Designing a minibinder against the ribosomal silencing factor RsfS

The starting design was a helical minibinder of 90 residues that lay with its second and fourth helices against RsfS from Mycoplasmatota. All structures and binding effects described here were computed, and none was measured in a laboratory.

Target sequence: MKKIEVVVEALESVNLSDIEIYDMREKSPFFDYLVISSATSDRQLQAAISHITDDLAKHNFPHPRVEGKNSNSWVLIDTKDIVVNVFTKEEREYYDLEKMLVEIRKVEMNEIK

Starting design: EKTIEEIAEEVIKSPDFSPFSARKAAIKAANAALDSPDPKEKLDELLDAIEKILDAFKKRIGDDDDDKESYRTLKRWAGAAYELVEMLVQ

In silico complex, binder last:
């Protein structure tokens, strides 16, 4: 199972919404995919951390680095080649990370599943 | 609103300076560059702000592996933000 598939299925299993995947492979030397998603509660933010971490371990991928663990609004989960951002909807709108990504190709879900 | 330099200086001077606040400041600085009347003219200022944030963070961490990885994560995050802005204004 590909790492990006593991990550996306973990996010879907906790019912995160508005999952967008940006293909960074030819635009950044730093990582391959940027994932942005929305949570409605601190519980969903924390669940995303545990589900991604557990599912990566289950498929023999290294443990990710997590920034903002104690945040109730924005966590970053760094798996090296895939960087996952989980925001509350309000925090996602405030930081508007998508503004920088307007020319980056979005990966369609059917490319992954 | 705050200038790119003010965003960097505020996060660096904060007693709460952390990987999390640095990550947020990098995005705010990038957006300030994009929101300016001439974003291309702001590229050097954005790069300088990002380098100041990274340097300040590096000076404040210890030598253990956790701190080194935190710095690498922040560097990759901030570097990507800069490159995305650079791409849009080229």
């Amino acid at each position: 199972m590909k790492k990006i598939e593991v990550v996306v299925e973990a996010l879907e299993s906790v019912n995160l919404s508005d999952i967008e995947i940006y293909d960074m492979r030819e635009k950044s030397p730093f990582f391959d995919y940027l994932v942005i998603s929305s949570a409605t509660s601190d519980r969903q933010l924390q669940a995303a951390i545990s589900h991604i971490t557990d599912d990566l371990a289950k498929h023999n991928f290294p443990h990710p680095r997590v920034e903002g663990k104690n945040s109730n609004s924005w966590v970053l989960i760094d798996t090296k080649d895939i960087v996952v951002n989980v925001f509350t909807k309000e925090e996602r709108e405030y930081y508007d990370l998508e503004k920088m990504l307007v020319e980056i190709r979005k990966v369609e879900m059917n490319e992954i599943k | 609103e705050k200038t790119i330099e003010e965003i960097a200086e505020e996060v660096i001077k904060s007693p709460d300076f952390s990987p999390f606040s640095a990550r947020k400041a990098a995005i705010k600085a990038a957006n300030a560059a994009l929101d300016s009347p001439d974003p291309k003219e702001k590229l050097d200022e954005l790069l300088d702000a990002i380098e100041k944030i990274l340097d300040a963070f590096k000076k404040r961490i210890g030598d253990d592996d956790d701190d080194k990885e935190s710095y690498r994560t922040l560097k990759r995050w901030a570097g990507a933000a800069y490159e995305l802005v650079e791409m849009l204004v080229q």

On the binder's helix 2, Phe20, Arg23 and Lys24 gathered around the target's Trp74, while Ile27, Asn31, Leu34 and Asp35 followed the target stretch from Tyr95 to Met100. Helix 4 ran from the target's Arg65, past Asp78, to a nonpolar patch around Met100. Each candidate was built from, and compared with, the best design so far, called the incumbent.

Candidate 1. Leu84Gly, in helix 4, was predicted to diminish binding. The leucine had nestled among the target's Met24, Met100, Leu101 and Ile104, whereas glycine only grazed Met100. The binder's Arg76 also lost its hydrogen bonds to the target backbone. Removing the side chain probably left a hydrophobic hollow unfilled, and glycine tends to weaken helices as well.

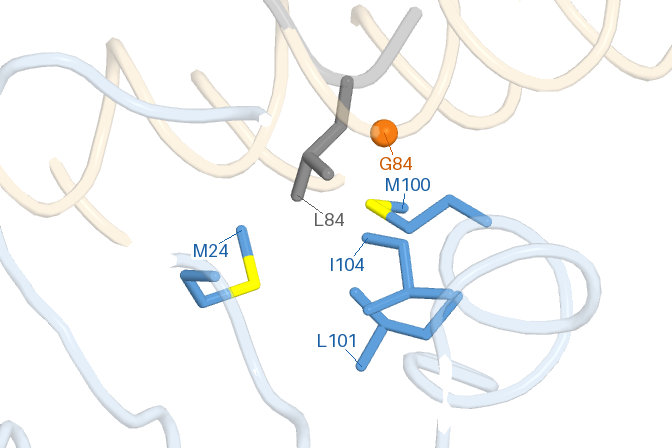
Leu84Gly beside the target's Met24, Met100, Leu101 and Ile104, with the old side chain gray, the new one orange and target residues blue. In every panel, a dashed line is a polar contact in that particular model; the text goes by what most predictions agree on, which may be fewer bonds.

Candidate 2. Met87Asp left predicted affinity essentially unchanged. Near the end of helix 4, methionine had rested against the target's Lys27 and Ile104, and aspartate instead formed a salt bridge with Lys27. The charge pair may have roughly repaid the lost packing. The incumbent stayed.

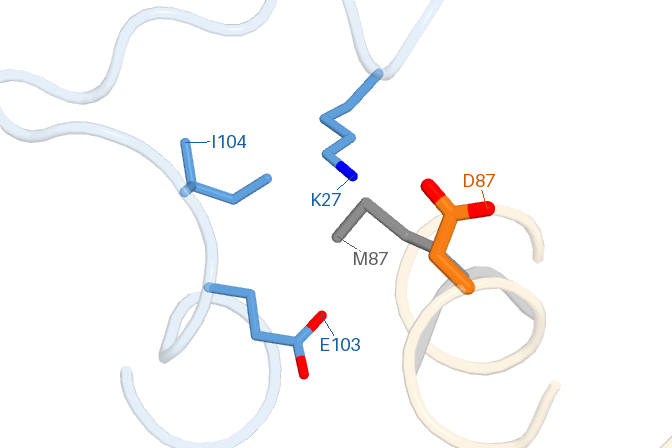
Met87Asp with the target's Lys27, Glu103 and Ile104.

Candidate 3. With Lys24Met and Asn31Ala, both in helix 2, predicted affinity fell. Methionine kept the lysine's contacts with the target's Trp74 and Tyr95, but alanine could not replace the asparagine's hydrogen bond to the Tyr95 backbone. That bond was the more visible loss, although neither substitution was tested alone.

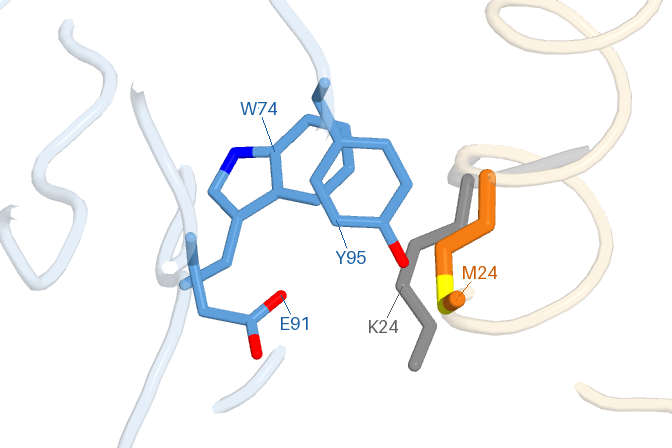
Lys24Met with the target's Trp74, Glu91 and Tyr95.

Candidate 4. Arg23Tyr and Leu34Tyr were together predicted to diminish binding. Tyr23 still lay against the target's Trp74 and Leu76, but gave up the arginine's packing and hydrogen bond at Glu67. Tyr34 touched the target's Lys99 without reaching Met100 as leucine had. Either rigid ring may have fitted poorly along this face of helix 2.

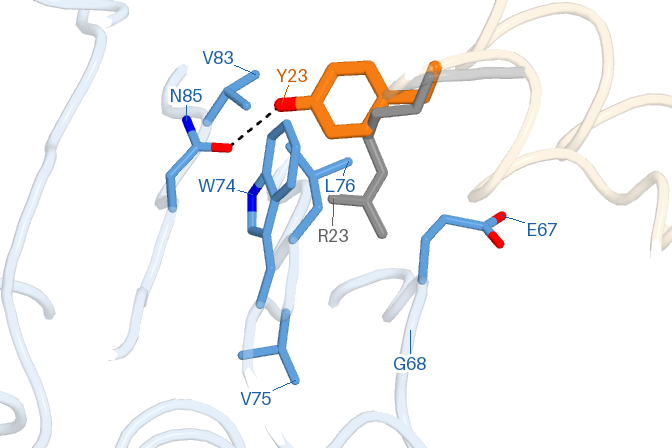
Arg23Tyr among target residues including Glu67, Trp74 and Leu76.

Candidate 5. Lys24Ile, Asp66Trp, Glu69Tyr and Ser70Glu made predicted affinity fall sharply. No reliable complex emerged, so only the old contacts could be read. The binder's Asp66 and Glu69 had both engaged the target's Arg65, Asp66 through a salt bridge. Replacing these acids with aromatic rings, while adding an acid near the target's Glu67, plausibly spoiled the charge match at this end of helix 4.

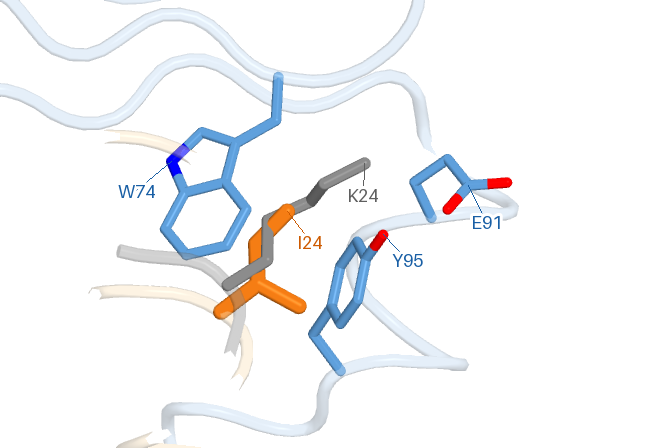
Lys24Ile with the target's Trp74, Glu91 and Tyr95.

Candidate 6. Under Leu84Ser, predicted affinity fell. Serine reached the target's Met100 but left Met24, Leu101 and Ile104 untouched, and the binder's Arg76 and Glu83 lost contacts with the target's Phe30. The resemblance to the glycine result suggested that missing hydrophobic bulk mattered, beyond any effect on the helix.

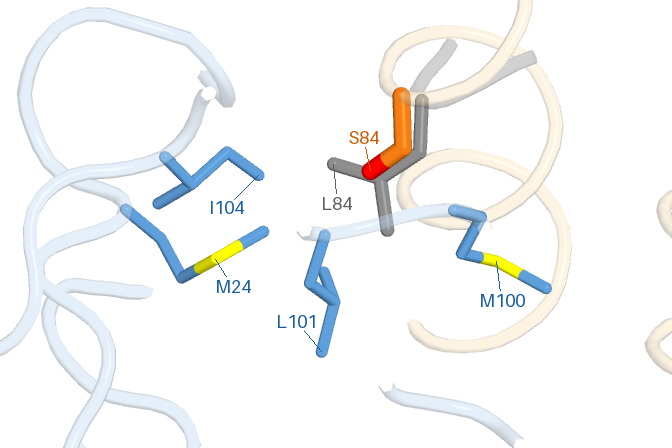
Leu84Ser with the target's Met24, Met100, Leu101 and Ile104.

Candidate 7. Leu84Lys was predicted to diminish binding severely, and the binder could no longer be placed with confidence. Lysine had length to spare, but would have carried a charge into the nonpolar hollow that leucine filled. The cost of stripping water from that charge was a likely cause.

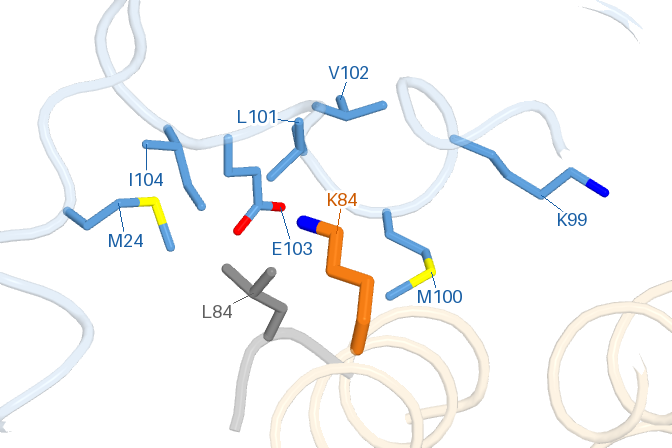
Leu84Lys beside the target's Met24 and the stretch from Lys99 to Ile104.

Candidate 8. Ile27Val, Ala30Arg, Asp35Glu and Ser70Glu brought a steep fall in predicted affinity, with no dependable binding geometry. The valine and Glu35 were conservative replacements. Ala30, however, had sat just off the target's Met100, where a long, charged arginine might not fit, and Glu70 again put an acid near the target's Glu67. Both were suspects, but neither was isolated.

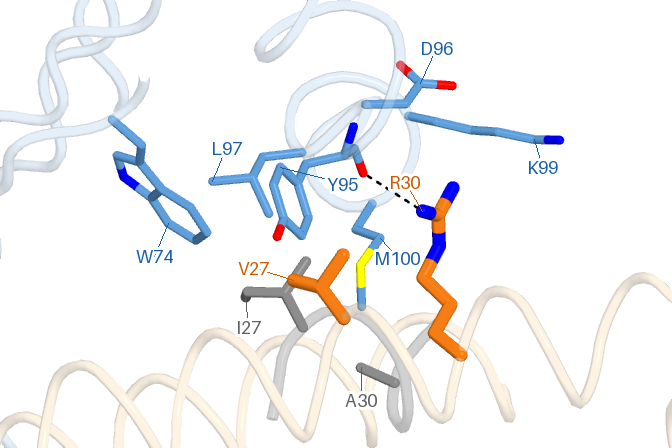
Ile27Val and Ala30Arg with target residues including Tyr95, Leu97 and Met100.

Candidate 9. Predicted affinity fell heavily with Arg23Met, Lys24Tyr, Asp66Gln and Leu84Ile. These substitutions altered the residues facing the target's Trp74, removed the acid paired with its Arg65, and reshaped the side chain in the hollow beside its Met100. The modelled complex was too uncertain to show which disturbance mattered.

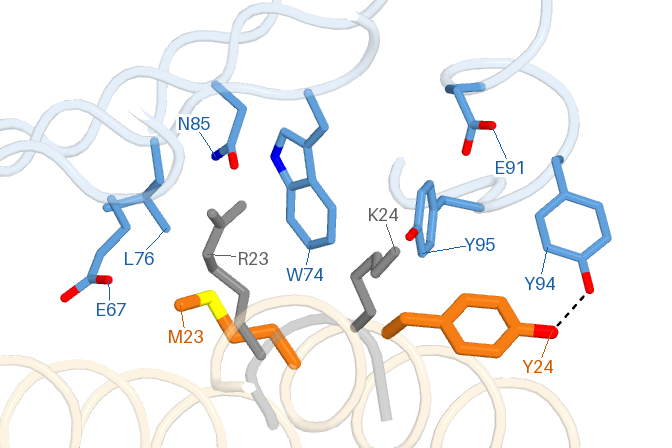
Arg23Met and Lys24Tyr with target residues including Glu67, Trp74 and Tyr95.

Candidate 10. Ala81Phe was predicted to boost binding. From helix 4, alanine had scarcely reached the target's Met100, whereas phenylalanine packed against both Leu97 and Met100. The ring apparently filled spare hydrophobic space, outweighing the loss of a hydrogen bond from the binder's Thr73 to the target's Asp78. This candidate became the incumbent.

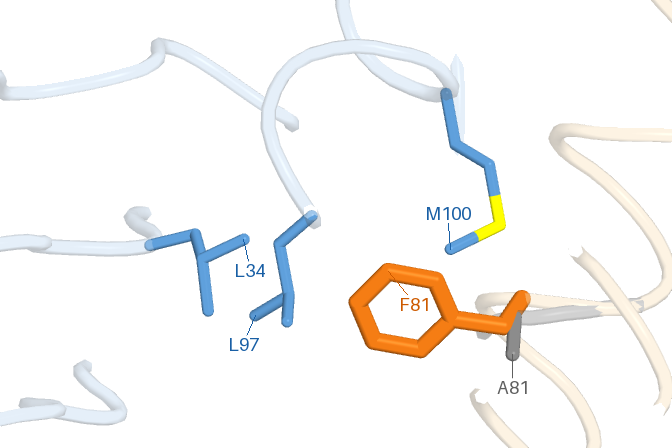
Ala81Phe with the target's Leu34, Leu97 and Met100.

Candidate 11. Phe20Asn, Leu34Ile, Arg76Glu and Ala80Arg were predicted to diminish binding greatly. Arg76 had formed a salt bridge with the target's Asp78; glutamate put a like charge there instead, although it paired with the target's Lys80. The new Arg80 took over the bridge to Asp78, and Asn20 traded aromatic packing for a hydrogen bond to the target's Trp74 backbone. Meanwhile, the binder's Ile27 lost contact with the target's Leu97 and Met100. The new polar links seemingly could not offset the repulsion and lost packing.

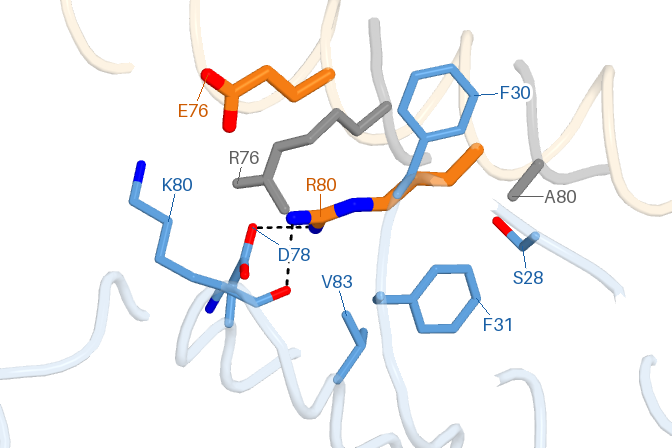
Ala80Arg and Arg76Glu with target residues including Phe30, Phe31, Asp78 and Lys80.

Candidate 12. With Phe20Met and Trp77Val, predicted affinity rose. Methionine kept contact with the target's Trp74. Valine touched only the target's Leu76, where tryptophan had also reached Trp74, Val83, Asn85 and Leu97. Elsewhere, the binder's Arg23 and Ile27 gained packing against Trp74, and its Lys24 formed a salt bridge with the target's Glu91. Smaller side chains may have let helix 2 settle better, though neither was tested alone. Both were carried forward.

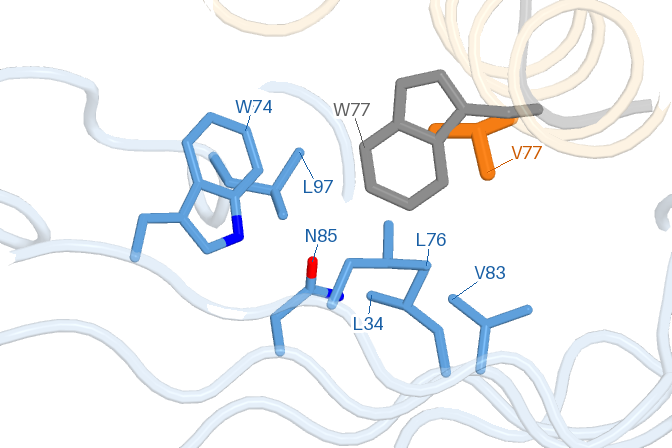
Trp77Val with target residues including Trp74, Leu76, Val83 and Leu97.

Candidate 13. The pair Val77Met and Val85Ile was predicted to diminish binding. Methionine extended beyond the target's Leu76 to Phe31 and Val83, while position 85 still only brushed the target's Met100. The added contacts did not explain the decline. A preference for a compact residue at 77 would fit both this candidate and the previous one, but Ile85 could also have been responsible.

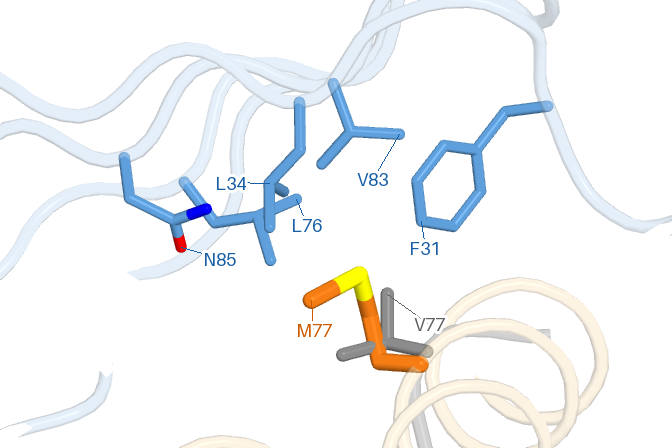
Val77Met with target residues including Phe31, Leu76 and Val83.

Candidate 14. Pro19Ala, Arg23Ile, Ile27Val and Ala56Ser raised predicted affinity. Ala19 packed against the target's Glu67, which proline had hardly met. Ile23 covered the target's Trp74 and Leu76 without arginine's charge, Val27 kept the isoleucine's partners, and Ser56, in helix 3, made no lasting target contact. The binder's Asn31 also gained a hydrogen bond to the target's Asp96 backbone. Compact side chains may have seated helix 2 more snugly, but the credit belonged to the group, which formed the new incumbent. Valine's presence here suggested that it had not caused the decline in candidate 8 by itself.

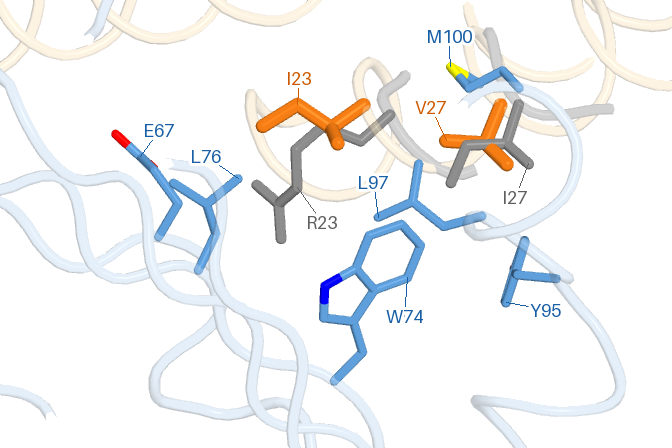
Ile27Val and Arg23Ile with target residues including Trp74, Leu76, Tyr95 and Met100.

Candidate 15. Lys28Glu made no appreciable difference to predicted affinity. Glutamate kept the contact with the target's Tyr95 and added a hydrogen bond to Tyr94. However, the binder's Lys24 lost its salt bridge to the target's Glu91, and Asn31 lost its bond to the target's Asp96. Gains and losses perhaps cancelled, and the incumbent stood.

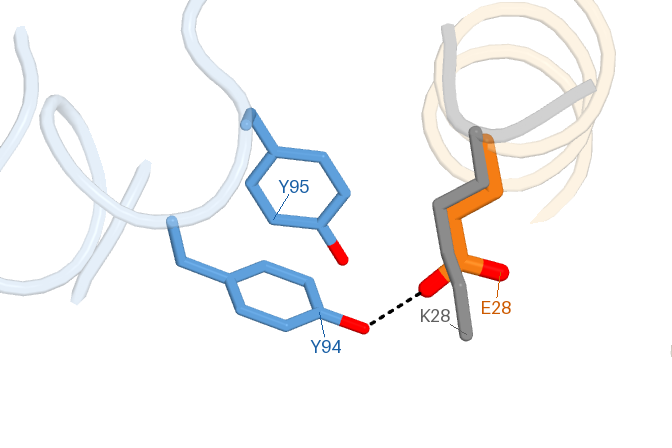
Lys28Glu with the target's Tyr94 and Tyr95.

Candidate 16. After Ser70Ala, predicted affinity held about level. Serine had hydrogen-bonded to the target's Glu67, while alanine only skimmed Arg65 and Glu67. That bond was probably worth little, as often happens where water can supply an alternative partner. The serine was retained.

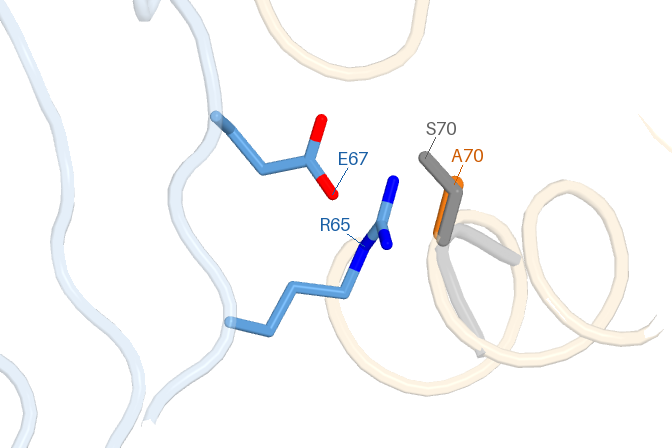
Ser70Ala with the target's Arg65 and Glu67.

The best design overall was candidate 14, which carried Pro19Ala, Phe20Met, Arg23Ile, Ile27Val, Ala56Ser, Trp77Val and Ala81Phe. Its predicted affinity was far above that of the starting design, and its interface was modelled with confidence.

Final design: EKTIEEIAEEVIKSPDFSAMSAIKAAVKAANAALDSPDPKEKLDELLDAIEKILDSFKKRIGDDDDDKESYRTLKRVAGAFYELVEMLVQ

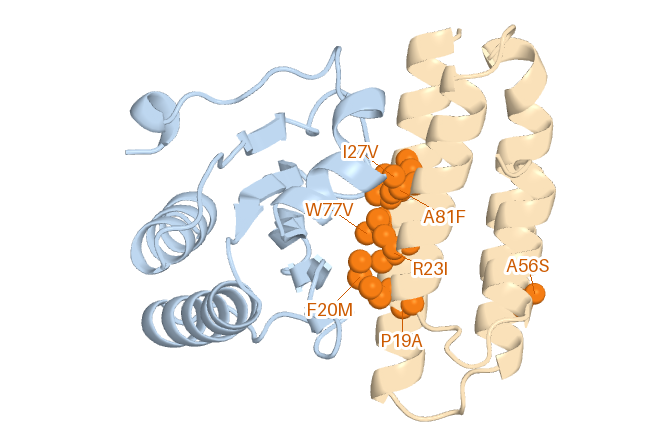
The final complex, with the target pale blue, the binder pale orange and the side chains that differ from the start shown as orange spheres.

The predictions favored a binder that covered the nonpolar patch around the target's Met100. Single substitutions gave the clearest evidence: leucine at binder position 84 outperformed tiny, polar and charged replacements, and phenylalanine at 81 outperformed alanine. Around the target's Trp74 and Leu76, the favored combination was alanine at binder position 19, methionine at 20, isoleucine at 23 and valine at 27 and 77, though these arrived in groups.

The favored designs also kept their polar partners: the binder's Lys24 with the target's Glu91, Asn31 with the Tyr95 and Asp96 backbone, Asp35 with Lys99, Asp66 with Arg65, and Arg76 with Asp78. Binder positions 28 and 87 tolerated an acid, and 70 tolerated alanine. The predictions argued most firmly against emptying or charging the hollow at binder position 84, and more tentatively against arginine at 30, glutamate at 70 or 76, and larger side chains at 77.